Interviewer: What chemical problem does this site pose for a binder?

Designer: It is a mostly helical surface where greasy side chains sit among acids, bases and glutamines. A binder has to cover the greasy parts while giving the polar and charged groups suitable partners. The target is a LysR family transcriptional regulator from Pseudomonadota, and the binder is a nanobody. Everything here, structures and binding effects alike, is a computed prediction, and nothing has been measured.

Interviewer: Here are the two chains, each numbered straight through from its first residue.
Target: MFDPRLLRAFVTIFESGSFTAAADKLHLTQSTISQQLARLEESVGHSLIDRTARPLQLTASGEYLIGYAQRILTLQQEAEAVLKDPAGSIPIP
Starting nanobody: QVQLVESGGGLVQAGGSLRLSCAASERTFLYFNIGWFRQAPGKEREFVAAIKAFGDSTDYADSVKGRFTISRDNNKNTISLQMNSLKPEDTAVYYCAAGSYVNRDLRTLEYLHWGQGTQVTVSS

This is the structural model for those sequences.
């Protein structure tokens, strides 16, 4: 359900405020990032971004999901960093 | 839209104090890490301090540790920078910035949205 690549597209669109800026940040075309968002929306069964709004707005489902998406990606990054630190310390917050 | 507005800058004598404030929407403070940067004339913009969106983890540049304190007031939707024991080398334009939530290092994360800045001048 929550493919990290698709979650990252969603979060990056939200944080950047536009599909163009998000595509540039992720080194993707606008078409590709739009498809990644559409795949996430299909997977969760809800629209997450209201593309008709100016500026872009989250839907109600998007508002619910955005905090979880940010936290899931953060935990993934933290876990990966711990496993990639061969100097032996597990980072403790 | 993410909009950040700095305030609290001014002129102060060395050894004095100032308190900067960064105002933004509640959404901005829920979903973005917030940092303070500064830029003196003819120099590159440099990191000063930052605070994570979730939790109260903070980081400071070595040059300001022990003198500056960053804090969050969720009730007022502000991030403040208390600057004590000011020195002439602290003279700069100070910027509030909103950075990507997903990053383990507040110094190296990408800051996506910036305020217009507030001038701090420390006279000897």
């Amino acid at each position: 359900m929550f493919d990290p690549r698709l979650l990252r597209a969603f979060v990056t669109i939200f944080e950047s405020g536009s599909f163009t800026a998000a595509a540039d940040k992720l080194h993707l075309t606008q078409s590709t990032i739009s498809q990644q968002l559409a795949r996430l929306e299909e997977s969760v069964g809800h629209s997450l971004i209201d593309r008709t709004a100016r500026p872009l707005q989250l839907t109600a489902s998007g508002e619910y999901l955005i905090g979880y998406a940010q936290r899931i990606l953060t935990l993934q990054q933290e876990a990966e960093a711990v496993l990639k630190d061969p100097a032996g310390s597990i980072p403790i917050p | 839209q993410v909009q950040l507005v700095e305030s609290g800058g001014g002129l102060v004598q060395a050894g004095g104090s100032l308190r900067l404030s960064c105002a933004a929407s509640e959404r901005t403070f829920l979903y973005f890490n917030i940092g303070w940067f500064r830029q003196a004339p003819g120099k590159e913009r440099e990191f000063v301090a930052a605070i994570k969106a979730f939790g109260d983890s903070t980081d400071y540049a070595d040059s300001v540790k022990g003198r500056f304190t960053i804090s969050r007031d969720n009730n007022k939707n502000t991030i403040s920078l208390q600057m004590n024991s000011l020195k002439p080398e602290d003279t700069a334009v100070y910027y509030c910035a909103a950075g990507s939530y997903v990053n383990r290092d507040l110094r190296t994360l990408e800051y996506l949205h910036w305020g217009q800045g507030t001038q701090v001048t420390v006279s000897s």
How does this parent hold on?

Designer: Mostly through CDR1 and CDR3. In the model, binder Y31 packs on target F14 and I66, and F32 on F14 and E15. In CDR3, S100 and H113 hydrogen-bond to E15 through their side chains and Y101 does so through its backbone, while V102 packs on L73. R27 pairs with E63, and E110 with K25.

Interviewer: The first variant carries S100R and Y101R. What happens?

Designer: It is predicted to bind more weakly, so the parent stays. S100 gives E15 a hydrogen bond, and Y101 also packs on Q70 and R71. The variant has no reliable modelled pose, so its new contacts can't be read. A likely problem is placing extra positive charge near the target's own R71.

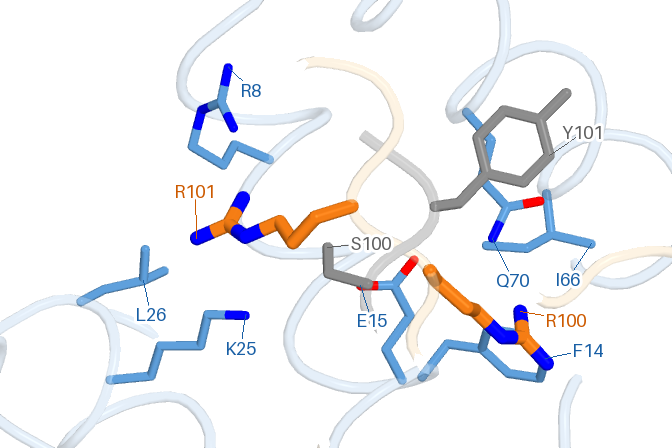
Old side chains are gray, new ones orange and target residues blue: S100R and Y101R near E15, K25 and Q70. In every panel, a dashed line is a polar contact in that particular model; the text counts only contacts that most of the models share.

Interviewer: Next, Y31S, Y101H, R104Q and L112I together?

Designer: That variant is predicted to bind more weakly, and the parent is kept. Y31 packs on F14 and I66, Y101 on Q70 and R71, and L112 on E15; R104 only grazes Q77 and A81. The new pose is unreliable. Serine is probably too small to cover F14 and I66, but four swaps came together, so the blame can't be divided.

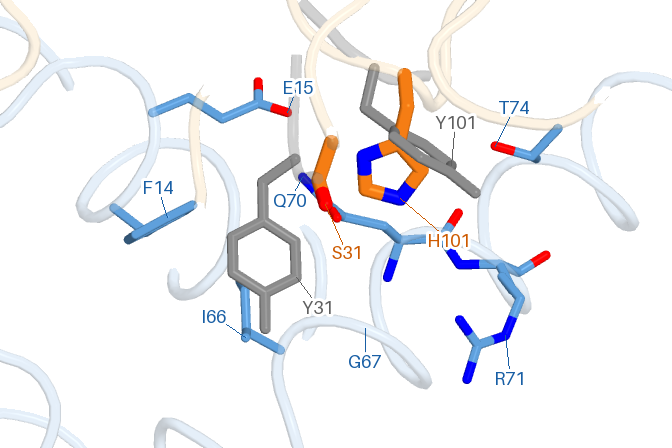
Y31S and Y101H, with target residues F14, I66, Q70 and R71.

Interviewer: And Y101R with V102Q?

Designer: Predicted to bind more weakly; the parent is unchanged. Y101 loses its aromatic ring, and V102, which packs on L73, becomes polar. No trustworthy pose emerges to show what replaces those contacts. Glutamine is probably a poor match for a greasy leucine.

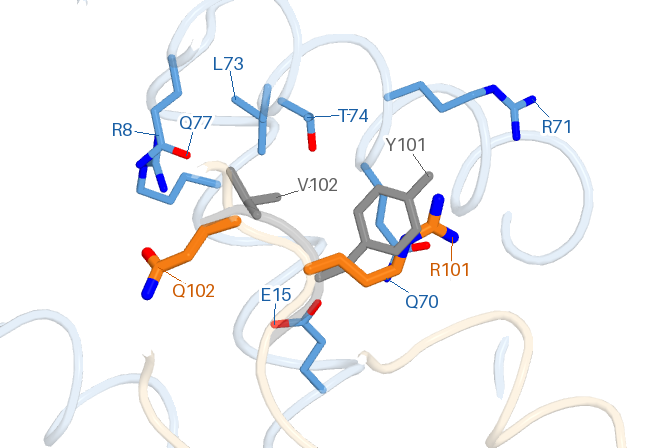
Y101R and V102Q, with target residues Q70, R71, L73 and Q77.

Interviewer: What about Y31S, Y101S, V102K and H113N?

Designer: This one too is predicted to bind more weakly and is dropped. The swaps touch the packing on F14, I66, Q70, R71 and L73, plus H113's side-chain hydrogen bond to the backbone of E15. The model can't place the variant dependably. The likeliest cost is lost greasy and aromatic surface, though no single swap is isolated.

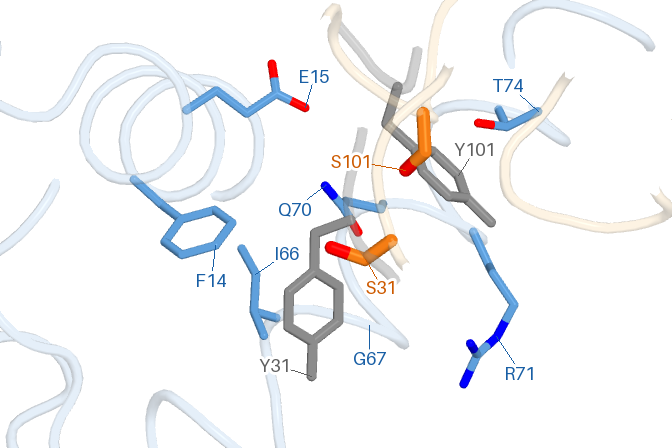
Y31S and Y101S, with target residues F14, I66, Q70 and R71.

Interviewer: Then Y31H with V102L?

Designer: This pair is predicted to bind more tightly, and both swaps carry forward into a new parent. H31 still packs on F14 and I66, keeps its backbone hydrogen bond to Q70, and adds packing and a side-chain hydrogen bond there. L102 still packs on L73 and gains a backbone hydrogen bond to Q77. Histidine probably suits this spot by being both aromatic and polar. There is a price: E110 loses its salt bridge with K25, and Y101 its packing on R71.

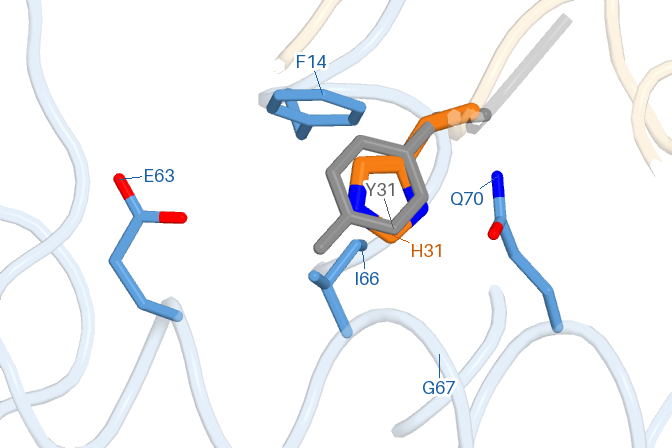
Y31H, with target residues F14, E63, I66 and Q70.

Interviewer: On that parent, S100N and H113K?

Designer: Predicted to bind much more weakly, so the parent stands. Both parent residues hydrogen-bond to E15, S100 to its side chain and H113 to its backbone. Asparagine and lysine can also hydrogen-bond, so polarity alone isn't enough; their different size and shape may be the trouble. The pose is too uncertain to check.

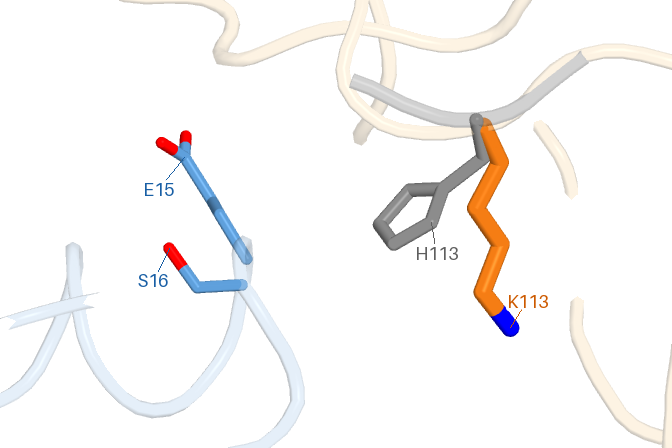
H113K, with target residues E15 and S16.

Interviewer: S100G and Y101F?

Designer: The prediction is much weaker binding, and neither swap is kept. Glycine has no side chain to hydrogen-bond with E15, which probably hurts. Phenylalanine keeps the ring of Y101 but drops its hydroxyl. Since the two came together and the pose is unreliable, the cost of F101 alone stays unknown.

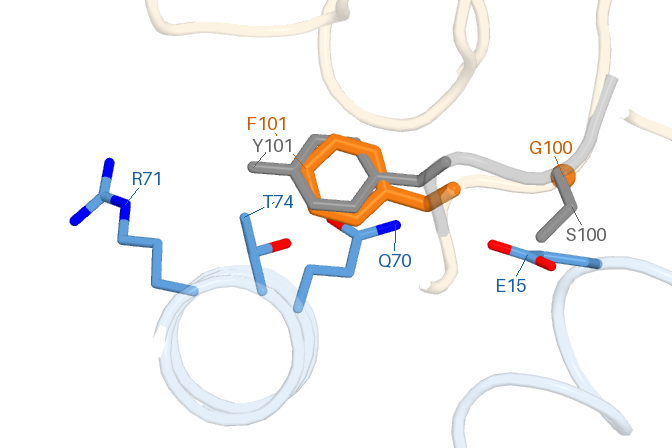
S100G and Y101F, with target residues E15, Q70, R71 and T74.

Interviewer: How about R27Y, S100I, Y101Q and L102I?

Designer: Much weaker binding is predicted; the parent remains. R27 packs on F14 and pairs with E63, a charge match that tyrosine can't make. Isoleucine at 100 can't replace serine's hydrogen bond to E15 either. Those losses plausibly add up, but L102I, a mild change on paper, can't be judged in this company.

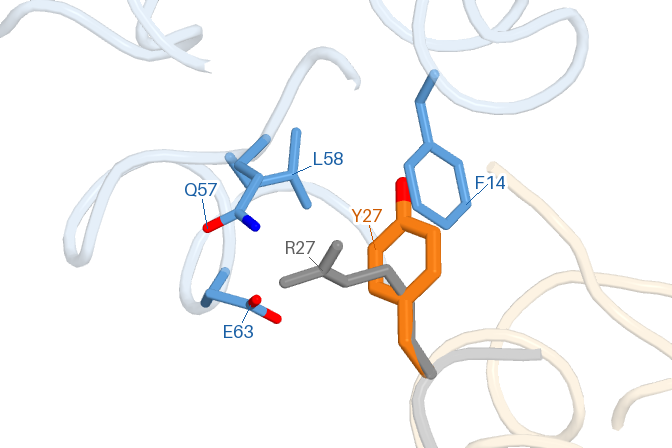
R27Y, with target residues F14, Q57, L58 and E63.

Interviewer: Y101D with L102Q?

Designer: This is predicted to bind much more weakly, and the parent holds. Y101 sits against E15 and Q70, and L102 against L73. Aspartate probably meets repulsion from E15, since both are acidic. The model offers no dependable pose to confirm it.

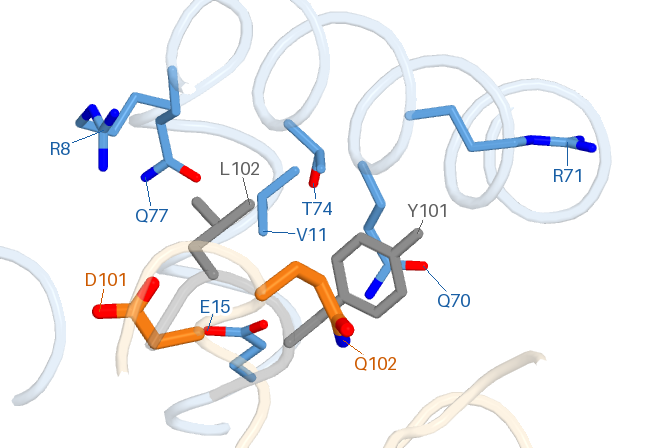
Y101D and L102Q, with target residues E15, Q70, R71 and Q77.

Interviewer: H31N, F32Y, Y101A and L109E?

Designer: Also predicted to bind much more weakly, so nothing carries over. H31 and F32 cover F14, and Y101 packs on Q70; L109 has no steady target contact. Asparagine and alanine remove two aromatic rings, a likely loss of packing. What F32Y or L109E contributes is hidden.

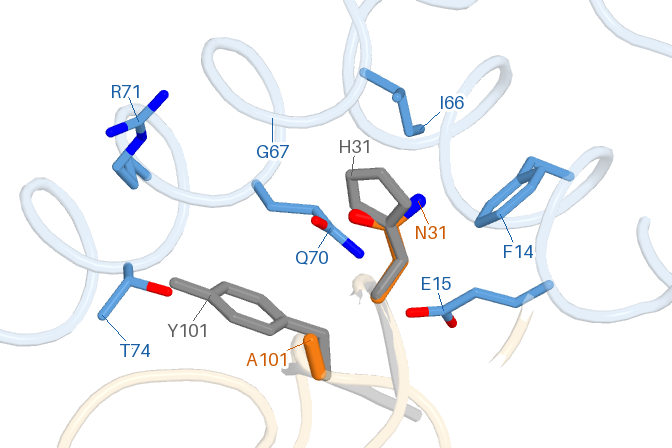
H31N and Y101A, with target residues F14, E15, I66 and Q70.

Interviewer: R27Y returns, now only with R104K. Does that help?

Designer: No, binding is predicted to be much weaker, and the parent is kept. R104 only grazes Q77 and A81, and lysine preserves its charge. Losing R27's pairing with E63 is therefore the more obvious suspect, though the pair doesn't prove it and the pose is unclear.

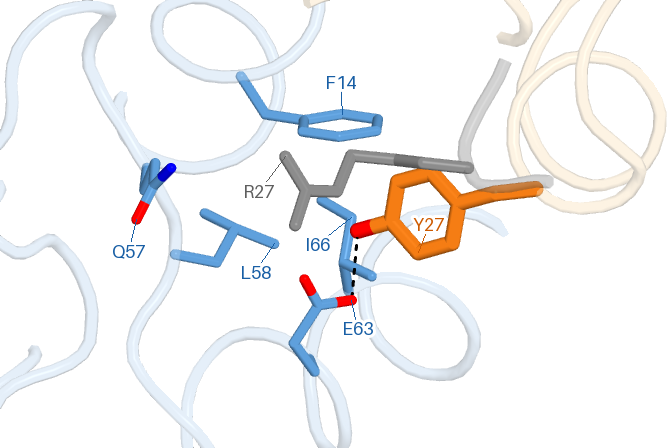
R27Y, with target residues F14, Q57, E63 and I66.

Interviewer: H31D, F32Y, K52R and Y101P?

Designer: Predicted to bind much more weakly; the parent doesn't change. H31 and Y101 again give up aromatic rings that pack on the target, which probably matters most. K52 in CDR2 has no steady target contact, so this result says little about K52R.

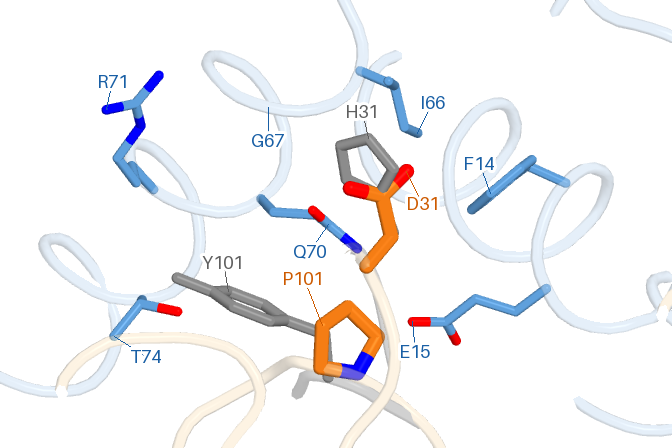
H31D and Y101P, with target residues F14, E15, I66 and Q70.

Interviewer: R27K, Y101W, L102F and L112F?

Designer: Much weaker binding is predicted, and the parent stays. Charge is kept at 27 and greasy character at 102 and 112, while 101 remains aromatic. Three of the new side chains are bulkier, so crowding is a reasonable guess, but there is no dependable pose to test it.

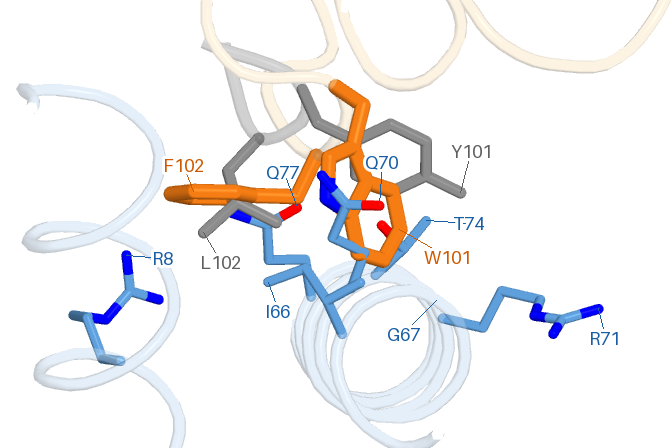
Y101W and L102F, with target residues I66, Q70, R71 and Q77.

Interviewer: F29L, L30R, K52R and G55D?

Designer: The group is predicted to bind much more tightly, and all four swaps carry forward. None of these residues, old or new, makes steady target contact. Elsewhere, F54 gains packing on T74 and Y101 regains R71. The swaps may act indirectly through the loops, but the contacts don't explain so large a gain or say which swap matters.

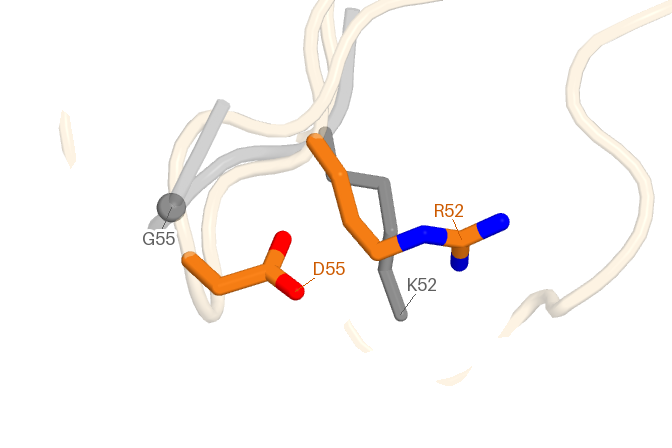
K52R and G55D, with no target residue close enough to be drawn.

Interviewer: Against this new parent, F32H, S100Y, R104L and H113Y?

Designer: It is predicted to bind more weakly and is set aside, despite real gains. Y100 packs on E15 and K25 and hydrogen-bonds to S16, L104 packs on Q77 and E78, R52 pairs with E78, and E110 with K25. Against that, S100's bond to E15 goes, H32 barely reaches E15, L112 leaves E15, and L102 loses its backbone bond to Q77. The new contacts probably don't repay the lost ones.

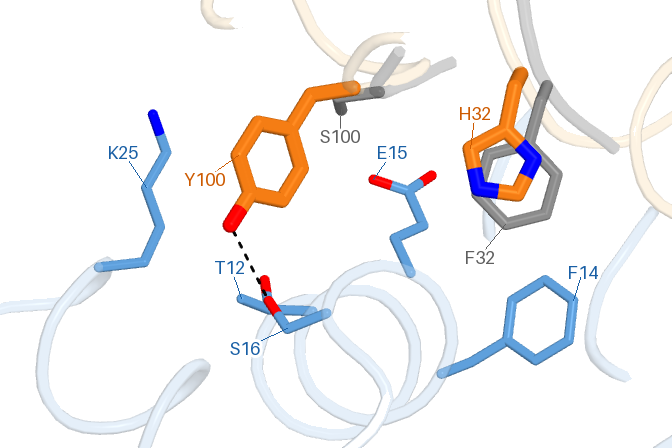
F32H and S100Y, with target residues F14, E15, S16 and K25.

Interviewer: F32R, Y101V, L102F and L112V?

Designer: Predicted to bind much more weakly, so the parent remains. F102 actually packs more widely, on R8, V11, L73 and Q77. But V101 loses R71 and T74, V112 barely touches E15, R32 keeps only F14, and H31 loses its side-chain bond to Q70 as the whole pose shifts. The larger ring at 102 may push the loop out of place.

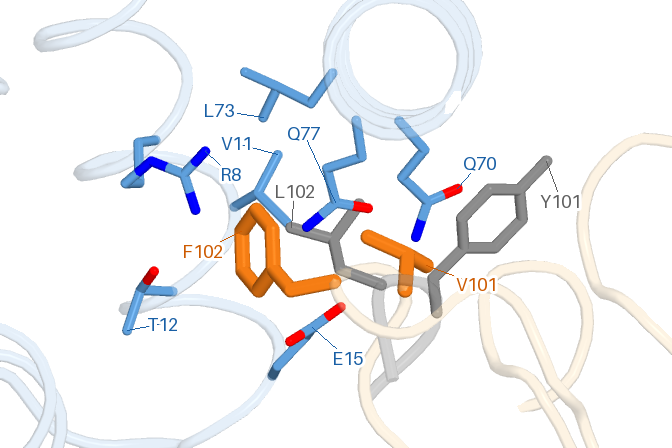
Y101V and L102F, with target residues V11, E15, Q70 and L73.

Interviewer: R27E with D105N?

Designer: This variant is predicted to bind more tightly, and both swaps join the parent. In the current parent R27 just packs on F14, and E27 gives even that up; position 105 has no steady contact before or after. The contacts don't explain the gain, and the two swaps aren't separated.

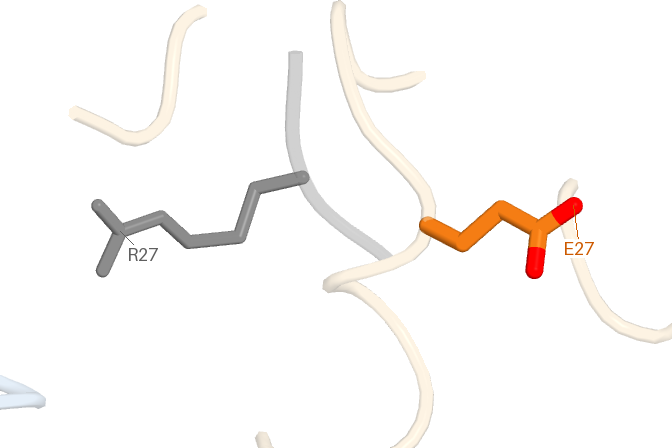
R27E, with no target residue close enough to be drawn.

Interviewer: And F54V with L112T?

Designer: Much weaker binding is predicted, and the parent is retained. F54 packs on R71, T74 and L75, whereas V54 barely touches T74. T112 only grazes E15 and K25, where L112 packs, and Y101 loses R71. Both new side chains are smaller, which probably leaves the surface poorly covered.

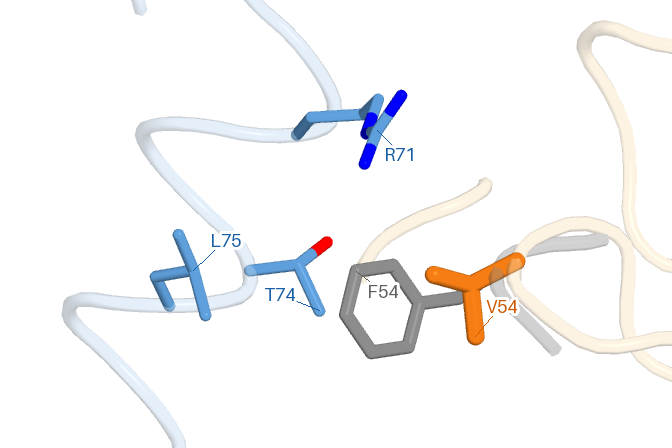
F54V, with target residues R71, T74 and L75.

Interviewer: So which design comes out best?

Designer: The parent carrying Y31H, V102L, F29L, L30R, K52R, G55D, R27E and D105N. It is predicted to bind much more tightly than the start, with a confident modelled interface. R52 now pairs with target E78, and Q1 hydrogen-bonds to the backbone of G17.
Final nanobody: QVQLVESGGGLVQAGGSLRLSCAASEETLRHFNIGWFRQAPGKEREFVAAIRAFDDSTDYADSVKGRFTISRDNNKNTISLQMNSLKPEDTAVYYCAAGSYLNRNLRTLEYLHWGQGTQVTVSS

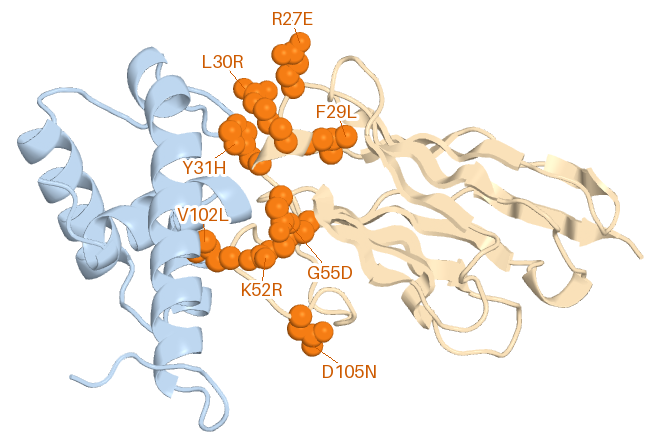
The whole final complex, with the target pale blue, the binder pale orange and the changed side chains as orange spheres.

Interviewer: What does this target want from a binder?

Designer: The predictions favor aromatic cover at CDR1: histidine at 31, which packs on F14 and also bonds with Q70, and phenylalanine at 32. In CDR3 they favor a small hydroxyl side chain at 100 for E15, tyrosine at 101 against Q70 and R71, leucine at 102 on L73, leucine at 112 by E15 and K25, and histidine at 113 for the backbone of E15. In CDR2, phenylalanine at 54 covers R71, T74 and L75, and arginine at 52 can reach E78.

Interviewer: And what should a designer avoid?

Designer: Small or charged replacements at 101, polar ones at 102, and shrinking 54 or 112. Every replacement tried at 100, 101 and 113 came out weaker, but always in company, so these are leanings rather than isolated effects. Position 27 is a caution: tyrosine and lysine appeared only in weaker variants, yet glutamate arrived with a gain no contact explains. K52R likewise appeared in both a weaker and a tighter variant, so a swap is best judged by the company it keeps.